Tuning a minibinder against a DUF5615 domain

An arginine projects from a strand of the target, a DUF5615 domain-containing protein from Pseudomonadota, with a second arginine close by and a helix alongside. All structures and outcomes here come from a model, so they are predictions that no measurement has verified.

Target: MSHRVLLDQGIPYSTARHLKDAGWDVVHTVDLEMNRATDREIIEYAKKEKRICVTLDSDFHTILAVNGMDSPSAVRIRQEGLRGADMANLLKQVWVQIESQLSAGSLITVTDEAIRIRKLPV

Starting 65-residue binder: QHLTVRDLTPVTVHVRYEDNGEIKIEEFTVSALEAKELMDEEREAAKRILGIDLKGNYEFEVPLQ

The two are predicted to dock like this:
């Protein structure tokens, strides 16, 4: 079963290609012509399409929490300066470690040394 | 259910939680299986494995591996 993921505009576009090469079912907001979409619109699309969101900022976490949503899972990457391939490698590492939590609906924050997990709804 | 060597590996979990209106962060060393149970069952597992009642806001933190 391939991983179904949505990368927002903050994620390097080349990350999508690296993940697709690894067999992931990945879309980037640029590919969906959603580069002007609000965060709420992106989240609703991801929920409908059963995609886990990856972002650099906290807005997805806030929207999911405030609205009591139970999906989609959202992954916030707090590591800085990652190039497209490094980001793809990090995401592969994260998915291996917490795949069940990502499938169950969770808010995830990835720091330099740790993963923070909170199950949805909050 | 079969346990593996990986299931018994020690894992450090930090739990951020509310106790009497204060935010506490406590560190626990548990097995990898127990860490998974904590993340999957949350409140029930925390009481069973760690002896804490999660009543307010809380969050689990595990090392990136």
């Amino acid at each position: 079963m391939s991983h179904r993921v949505l990368l927002d505009q903050g994620i390097p576009y080349s990350t999508a290609r690296h993940l697709k090469d690894a067999g992931w079912d990945v879309v980037h907001t640029v590919d969906l012509e959603m580069n002007r979409a609000t965060d709420r619109e992106i989240i609703e699309y991801a929920k409908k399409e059963k995609r886990i969101c990856v972002t650099l900022d906290s807005d997805f976490h806030t929207i999911l929490a405030v609205n009591g949503m139970d999906s989609p899972s959202a992954v916030r990457i707090r590591q800085e300066g990652l190039r497209g391939a490094d980001m793809a490698n990090l995401l592969k590492q994260v998915w291996v470690q917490i795949e069940s939590q990502l499938s169950a609906g969770s808010l995830i924050t990835v720091t330099d040394e740790a993963i923070r997990i909170r199950k949805l709804p909050v | 259910q079969h346990l593996t060597v990986r299931d018994l590996t020690p894992v450090t979990v930090h739990v951020r939680y509310e106790d009497n209106g204060e935010i506490k962060i406590e560190e626990f060393t548990v097995s990898a299986l127990e860490a998974k149970e904590l993340m999957d069952e949350e409140r029930e597992a925390a009481k069973r494995i760690l002896g804490i009642d999660l009543k307010g806001n809380y969050e689990f933190e595990v090392p990136l591996q």

The arginines are target R116 and R118. The binder's third strand pairs with their strand, its first helix reaches target Q101, and its tail meets target Q93 and Q97. Each step changes binder residues in the incumbent, the best design so far.

The first step is Y58S, in the third strand, where the tyrosine rests against target R118 and makes a backbone hydrogen bond to it. Predicted engagement falls sharply, and the model cannot place the binder reliably. Serine probably offers too little surface to the arginine's flat end.

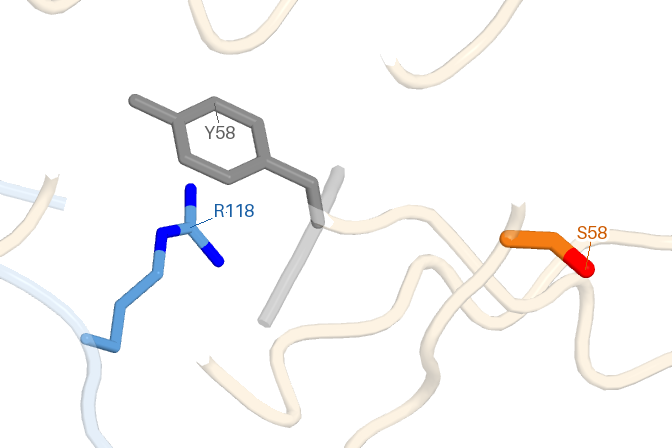
Y58S laid onto the earlier pose beside target R118, with the old side chain gray, the new one orange and the target blue. The close-ups each come from a single predicted structure, whose polar contacts are dashed; only those that persist from model to model count as bonds in the text.

Next, F60H and V62E alter strand residues whose backbones bond to target I117 and I115, respectively. The modelled complex seems far looser, with no dependable pose. Polar groups may suit these hydrophobic neighbors poorly, but the two changes cannot be judged separately.

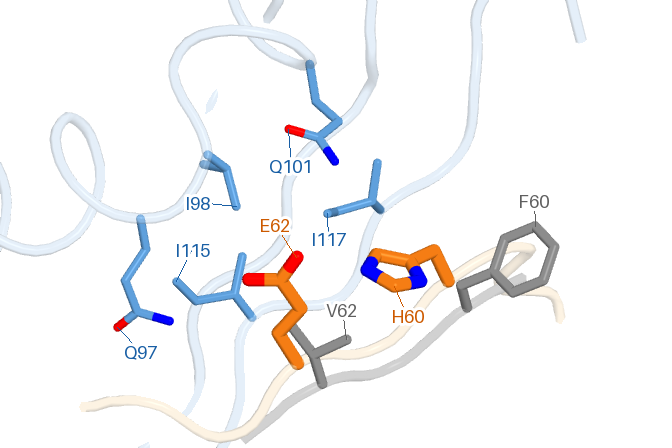
F60H and V62E near target Q97, I98, Q101, I115 and I117.

E61A replaces a strand glutamate that touches target A114 and R116 and forms a salt bridge with the latter. The variant likely ranks alongside the incumbent, which stays. Alanine keeps only the packing on R116, suggesting that the salt bridge is dispensable.

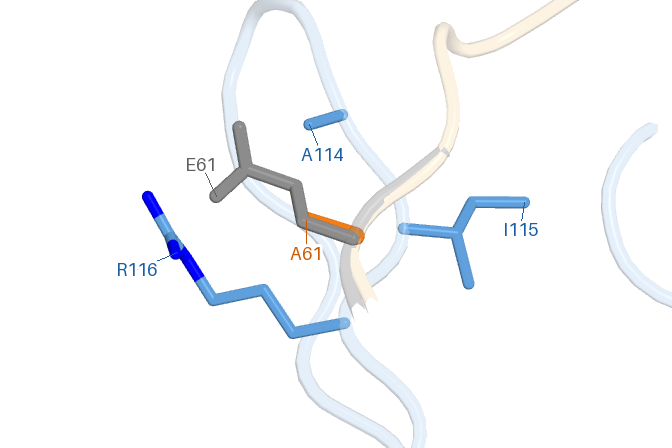
E61A beside target A114, I115 and R116.

E61Q swaps the same salt-bridging glutamate for its amide. Binding is expected to be comparable, and the change is not kept. Glutamine touches target A114 and R116 and hydrogen-bonds to the arginine, so a neutral partner appears sufficient.

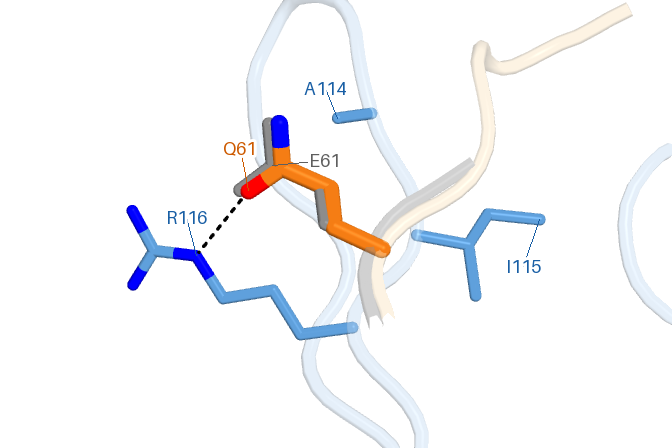
E61Q beside target A114, I115 and R116.

L64Q alters the tail, where leucine nestles against target Q93, A114 and I115 and bonds to E113 through the backbone. The change is predicted to be very harmful, leaving the pose uncertain. A polar amide probably cannot replace the leucine's hydrophobic packing.

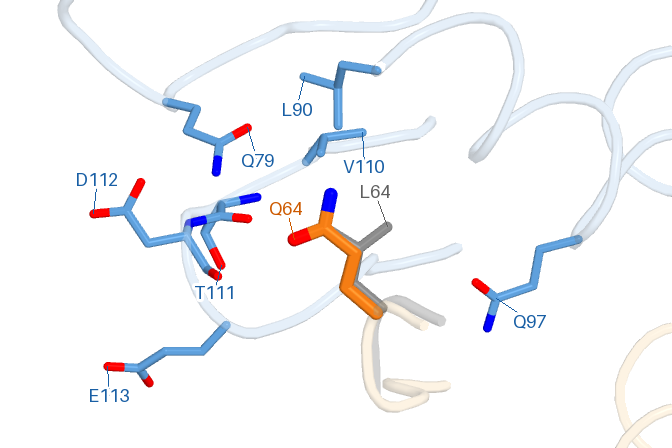
L64Q among target Q79, L90, Q97 and V110 to E113.

E42R reverses the charge of a loop residue that lies against target K119 and hydrogen-bonds to its backbone. Computed engagement is reduced, and no trustworthy pose emerges. Arginine may be repelled by target R118 and K119, and it cannot accept a hydrogen bond as glutamate does.

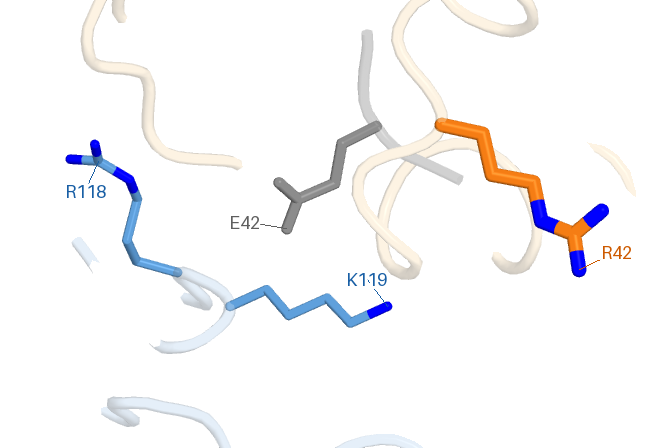
E42R laid onto the earlier pose, beside target R118 and K119.

F60L revisits the phenylalanine whose backbone pairs with target I117. The modelled complex seems just as tight, and the incumbent stands. The pairing survives, while binder E59 gains contact with target R118 and binder Y58 loses its hydrogen bond there. A ring is apparently not essential at 60.

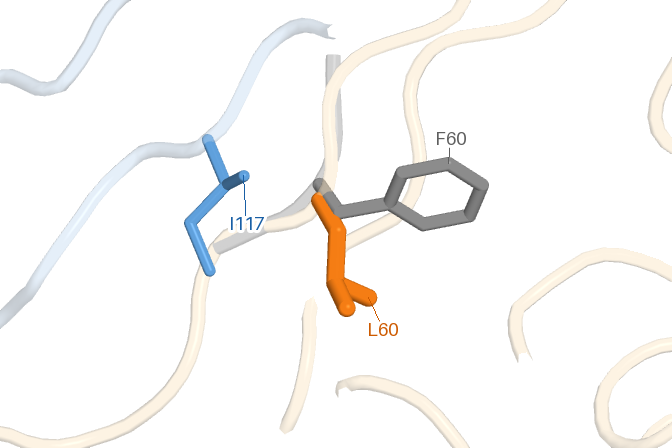
F60L beside target I117.

E61P puts proline in place of the glutamate facing target A114 and R116. The variant likely ranks far below the incumbent, and its placement is unresolved. Proline lacks a backbone NH and restricts the chain, so it probably distorts the pairing strand.

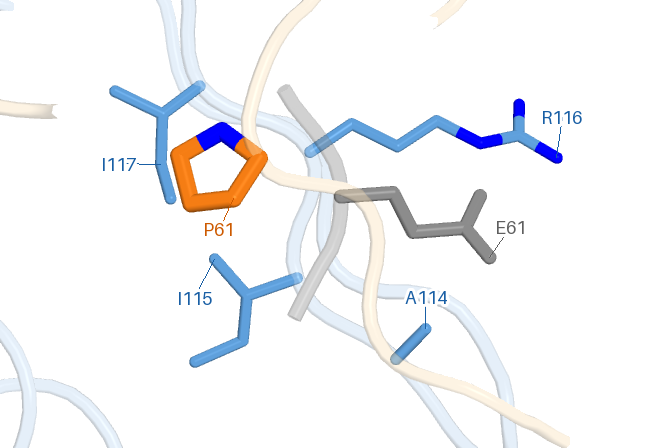
E61P laid onto the earlier pose, along target A114 to I117.

E61N gives that partner of target R116 a short amide. Binding is expected to be poorer, with no reliable pose. Since alanine and glutamine are tolerated, lost charge or length is an unlikely cause. Asparagine's preference for turns over strands may be responsible.

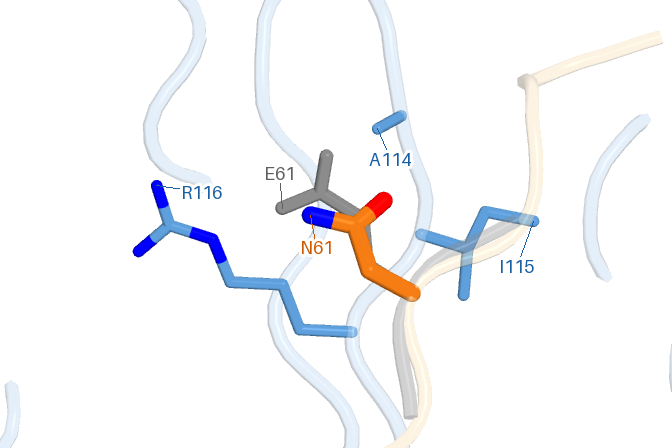
E61N beside target A114, I115 and R116.

Y58A and E59R together replace strand residues resting on target R118 and R116, respectively. The pair is predicted to do serious harm, and the model settles on no pose. Losing the ring and adding positive charge near arginines could each contribute.

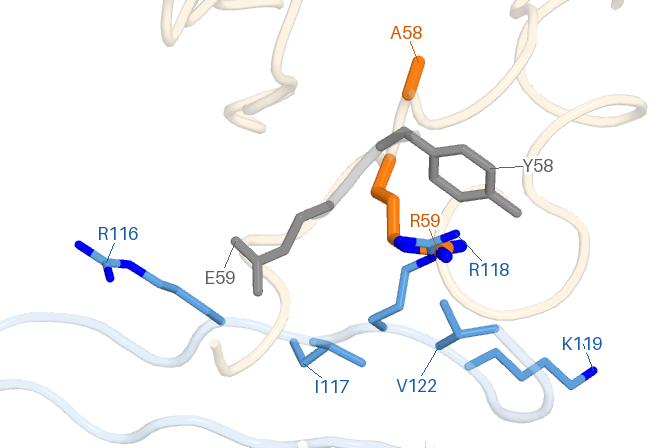
Y58A and E59R laid onto the earlier pose, near target R116 to K119 and V122.

The next step combines E26K, at a second-strand position with no steady target contact, and V62I, where the backbone pairs with target I115. Predicted engagement improves, and both changes enter the incumbent. Isoleucine keeps the pairing and reaches target Q97 and I117, while K26 stays out of contact. Binder E42 also gains a salt bridge with target R118, and binder L64 meets target L90. Fuller packing by a strand-favoring residue is a plausible cause, though neither change is tested alone.

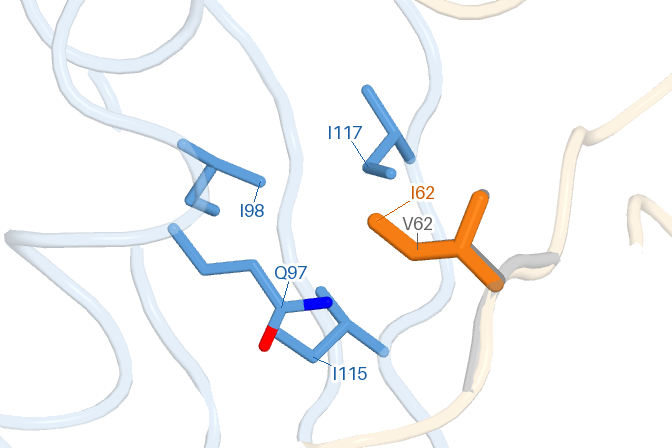
V62I among target Q97, I98, I115 and I117.

L33K changes a first-helix leucine that has no lasting contact with the target. The modelled complex seems equally tight, so the change is left behind. Lysine makes no steady contact either, which may explain the indifference.

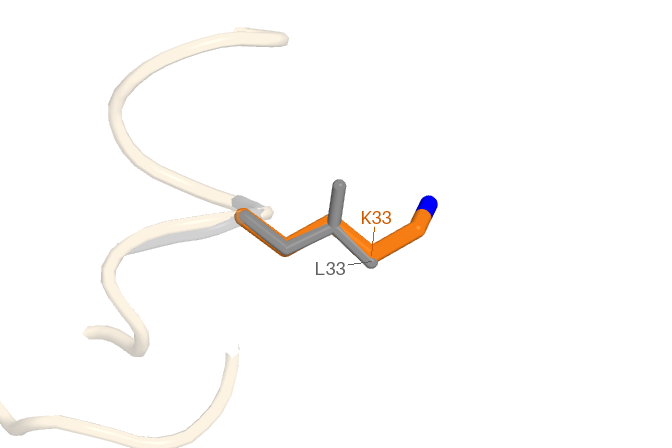
L33K, with no target residue close enough to draw.

Y17L changes a first-strand tyrosine that also lacks steady target contact. The variant likely ranks above the incumbent, and replaces it. Leucine stays off the interface, but neighboring binder R16 now lies against target R116 despite their like charges. These contacts do not clearly explain the gain, which may arise within the binder's fold.

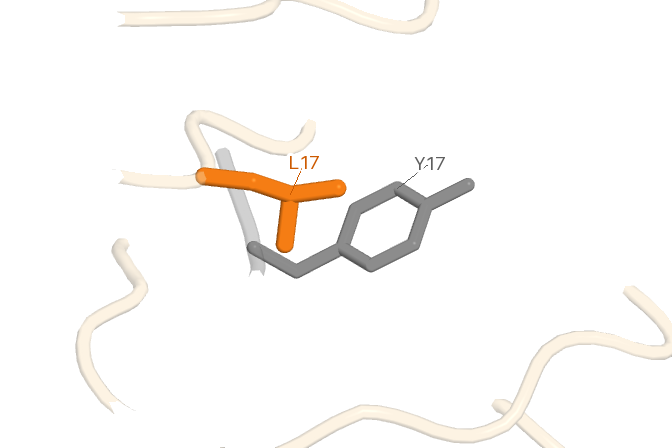
Y17L, with no target residue close enough to draw.

F60M offers a flexible side chain where the backbone pairs with target I117. Binding is expected to be much poorer, although the pairing persists, so the contacts give no explanation. Methionine may brace the strand less well than phenylalanine or leucine, though leucine was tried in an earlier incumbent.

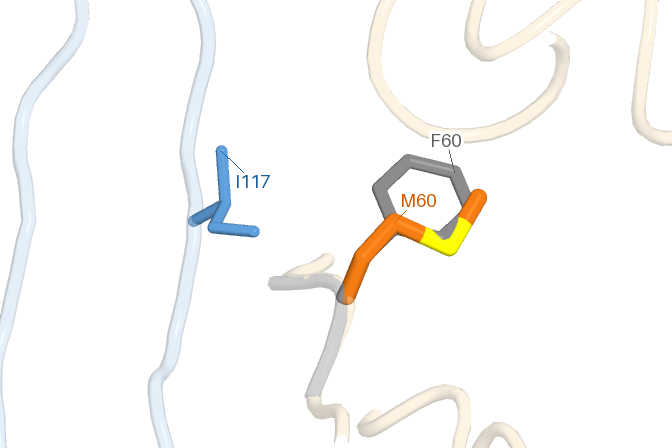
F60M beside target I117.

G56Y replaces a loop glycine that grazes target R118, and L64K accompanies it, replacing the leucine now lodged against target L90, Q93 and E113 to I115. Together they are predicted to be very damaging, and no clear pose results. Charge in the leucine's niche or bulk in the loop could be responsible.

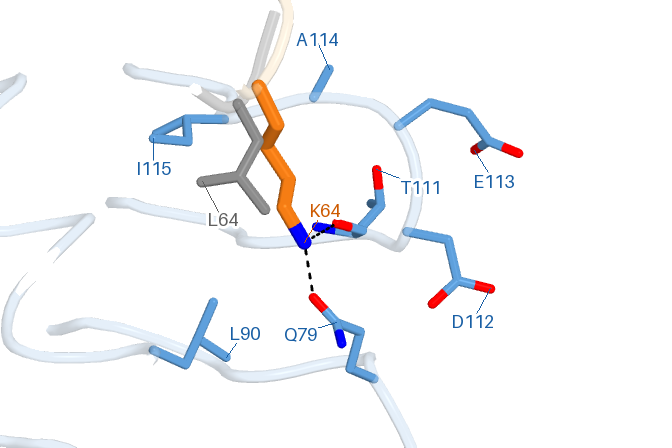
L64K among target Q79, L90 and T111 to I115.

L64F puts an aromatic ring in that same niche by target L90 and I115. Computed engagement drops steeply. Phenylalanine keeps the packing partners and adds target V110, but the backbone bond to E113 disappears, as does the bond from binder Q65 to target Q93. The ring probably displaces the tail, so hydrophobicity alone seems insufficient.

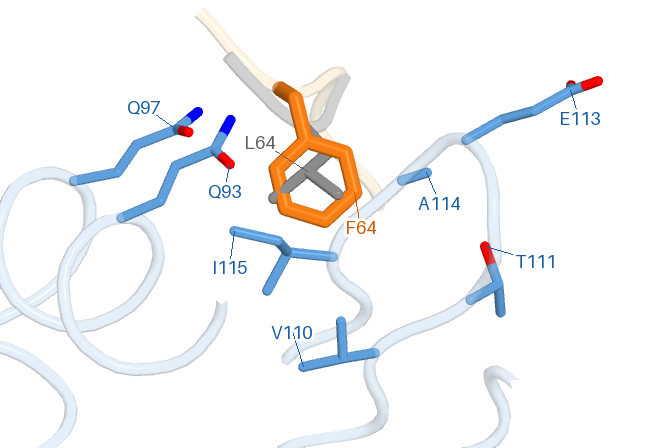
L64F among target Q93, Q97, V110, T111 and E113 to I115.

Y58L trades the ring resting on target R118 for a branched chain. The modelled complex seems looser. Leucine only brushes target I117 and R118, and the backbone bond is gone. Binder N57, E59 and I62 pick up target V122, R118 and I115, respectively, while binder R16 leaves target R116 and binder M39 leaves target I117. The interface appears to shift without a flat face against the arginine.

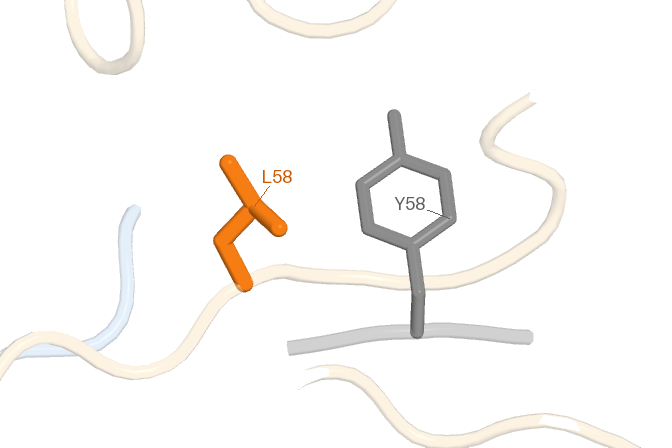
Y58L with the old binder laid onto the new pose, and no target residue close enough to draw.

Y58F removes only the hydroxyl from that tyrosine on target R118. The variant likely ranks above the incumbent, and is kept. Both the packing and the backbone bond remain. The series at 58 suggests that the ring is what matters, though the contacts do not show why losing the hydroxyl helps.

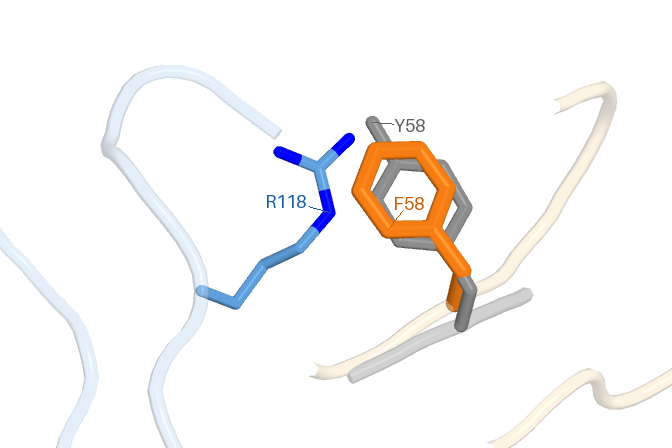
Y58F beside target R118.

The best design overall carries Y17L, E26K, Y58F and V62I. It is predicted to bind far better than the start, with a confidently modelled interface.

Final binder: QHLTVRDLTPVTVHVRLEDNGEIKIKEFTVSALEAKELMDEEREAAKRILGIDLKGNFEFEIPLQ

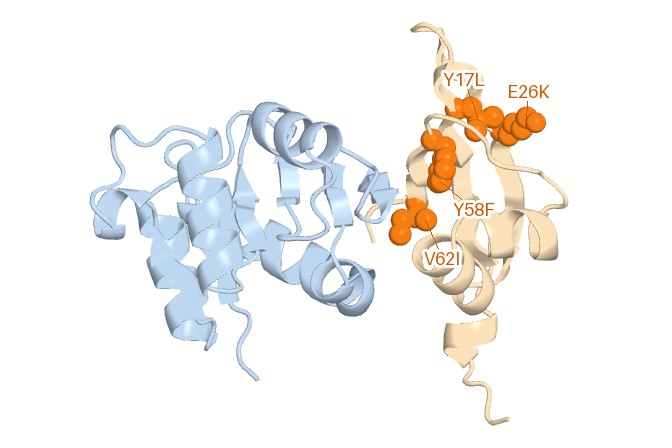
The final complex, with the target pale blue, the binder pale orange and side chains that differ from the start as orange spheres.

The predictions favor a binder that pairs its backbone with target E113, I115 and I117 and holds well-fitted side chains along that strand. They favor an aromatic ring at binder 58 against target R118, preferably phenylalanine, and phenylalanine or leucine at 60. Isoleucine suits 62, near target Q97 and I117, though its benefit is seen only together with E26K. Leucine is preferred at 64, by target L90 and I115, and glutamate at 42, by target R118 and K119. Position 61 accepts glutamate, glutamine or alanine, and leucine at 17 helps from outside the interface. Binder M39, D40, P63 and Q65 contact the target's helix but remain untested.

The predictions disfavor small or aliphatic residues at 58, methionine at 60, proline or asparagine at 61, glutamine or phenylalanine at 64, and arginine at 42. Polar replacements at 60 and 62, arginine at 59, tyrosine at 56 and lysine at 64 are also suspect, although each appears only in a paired change.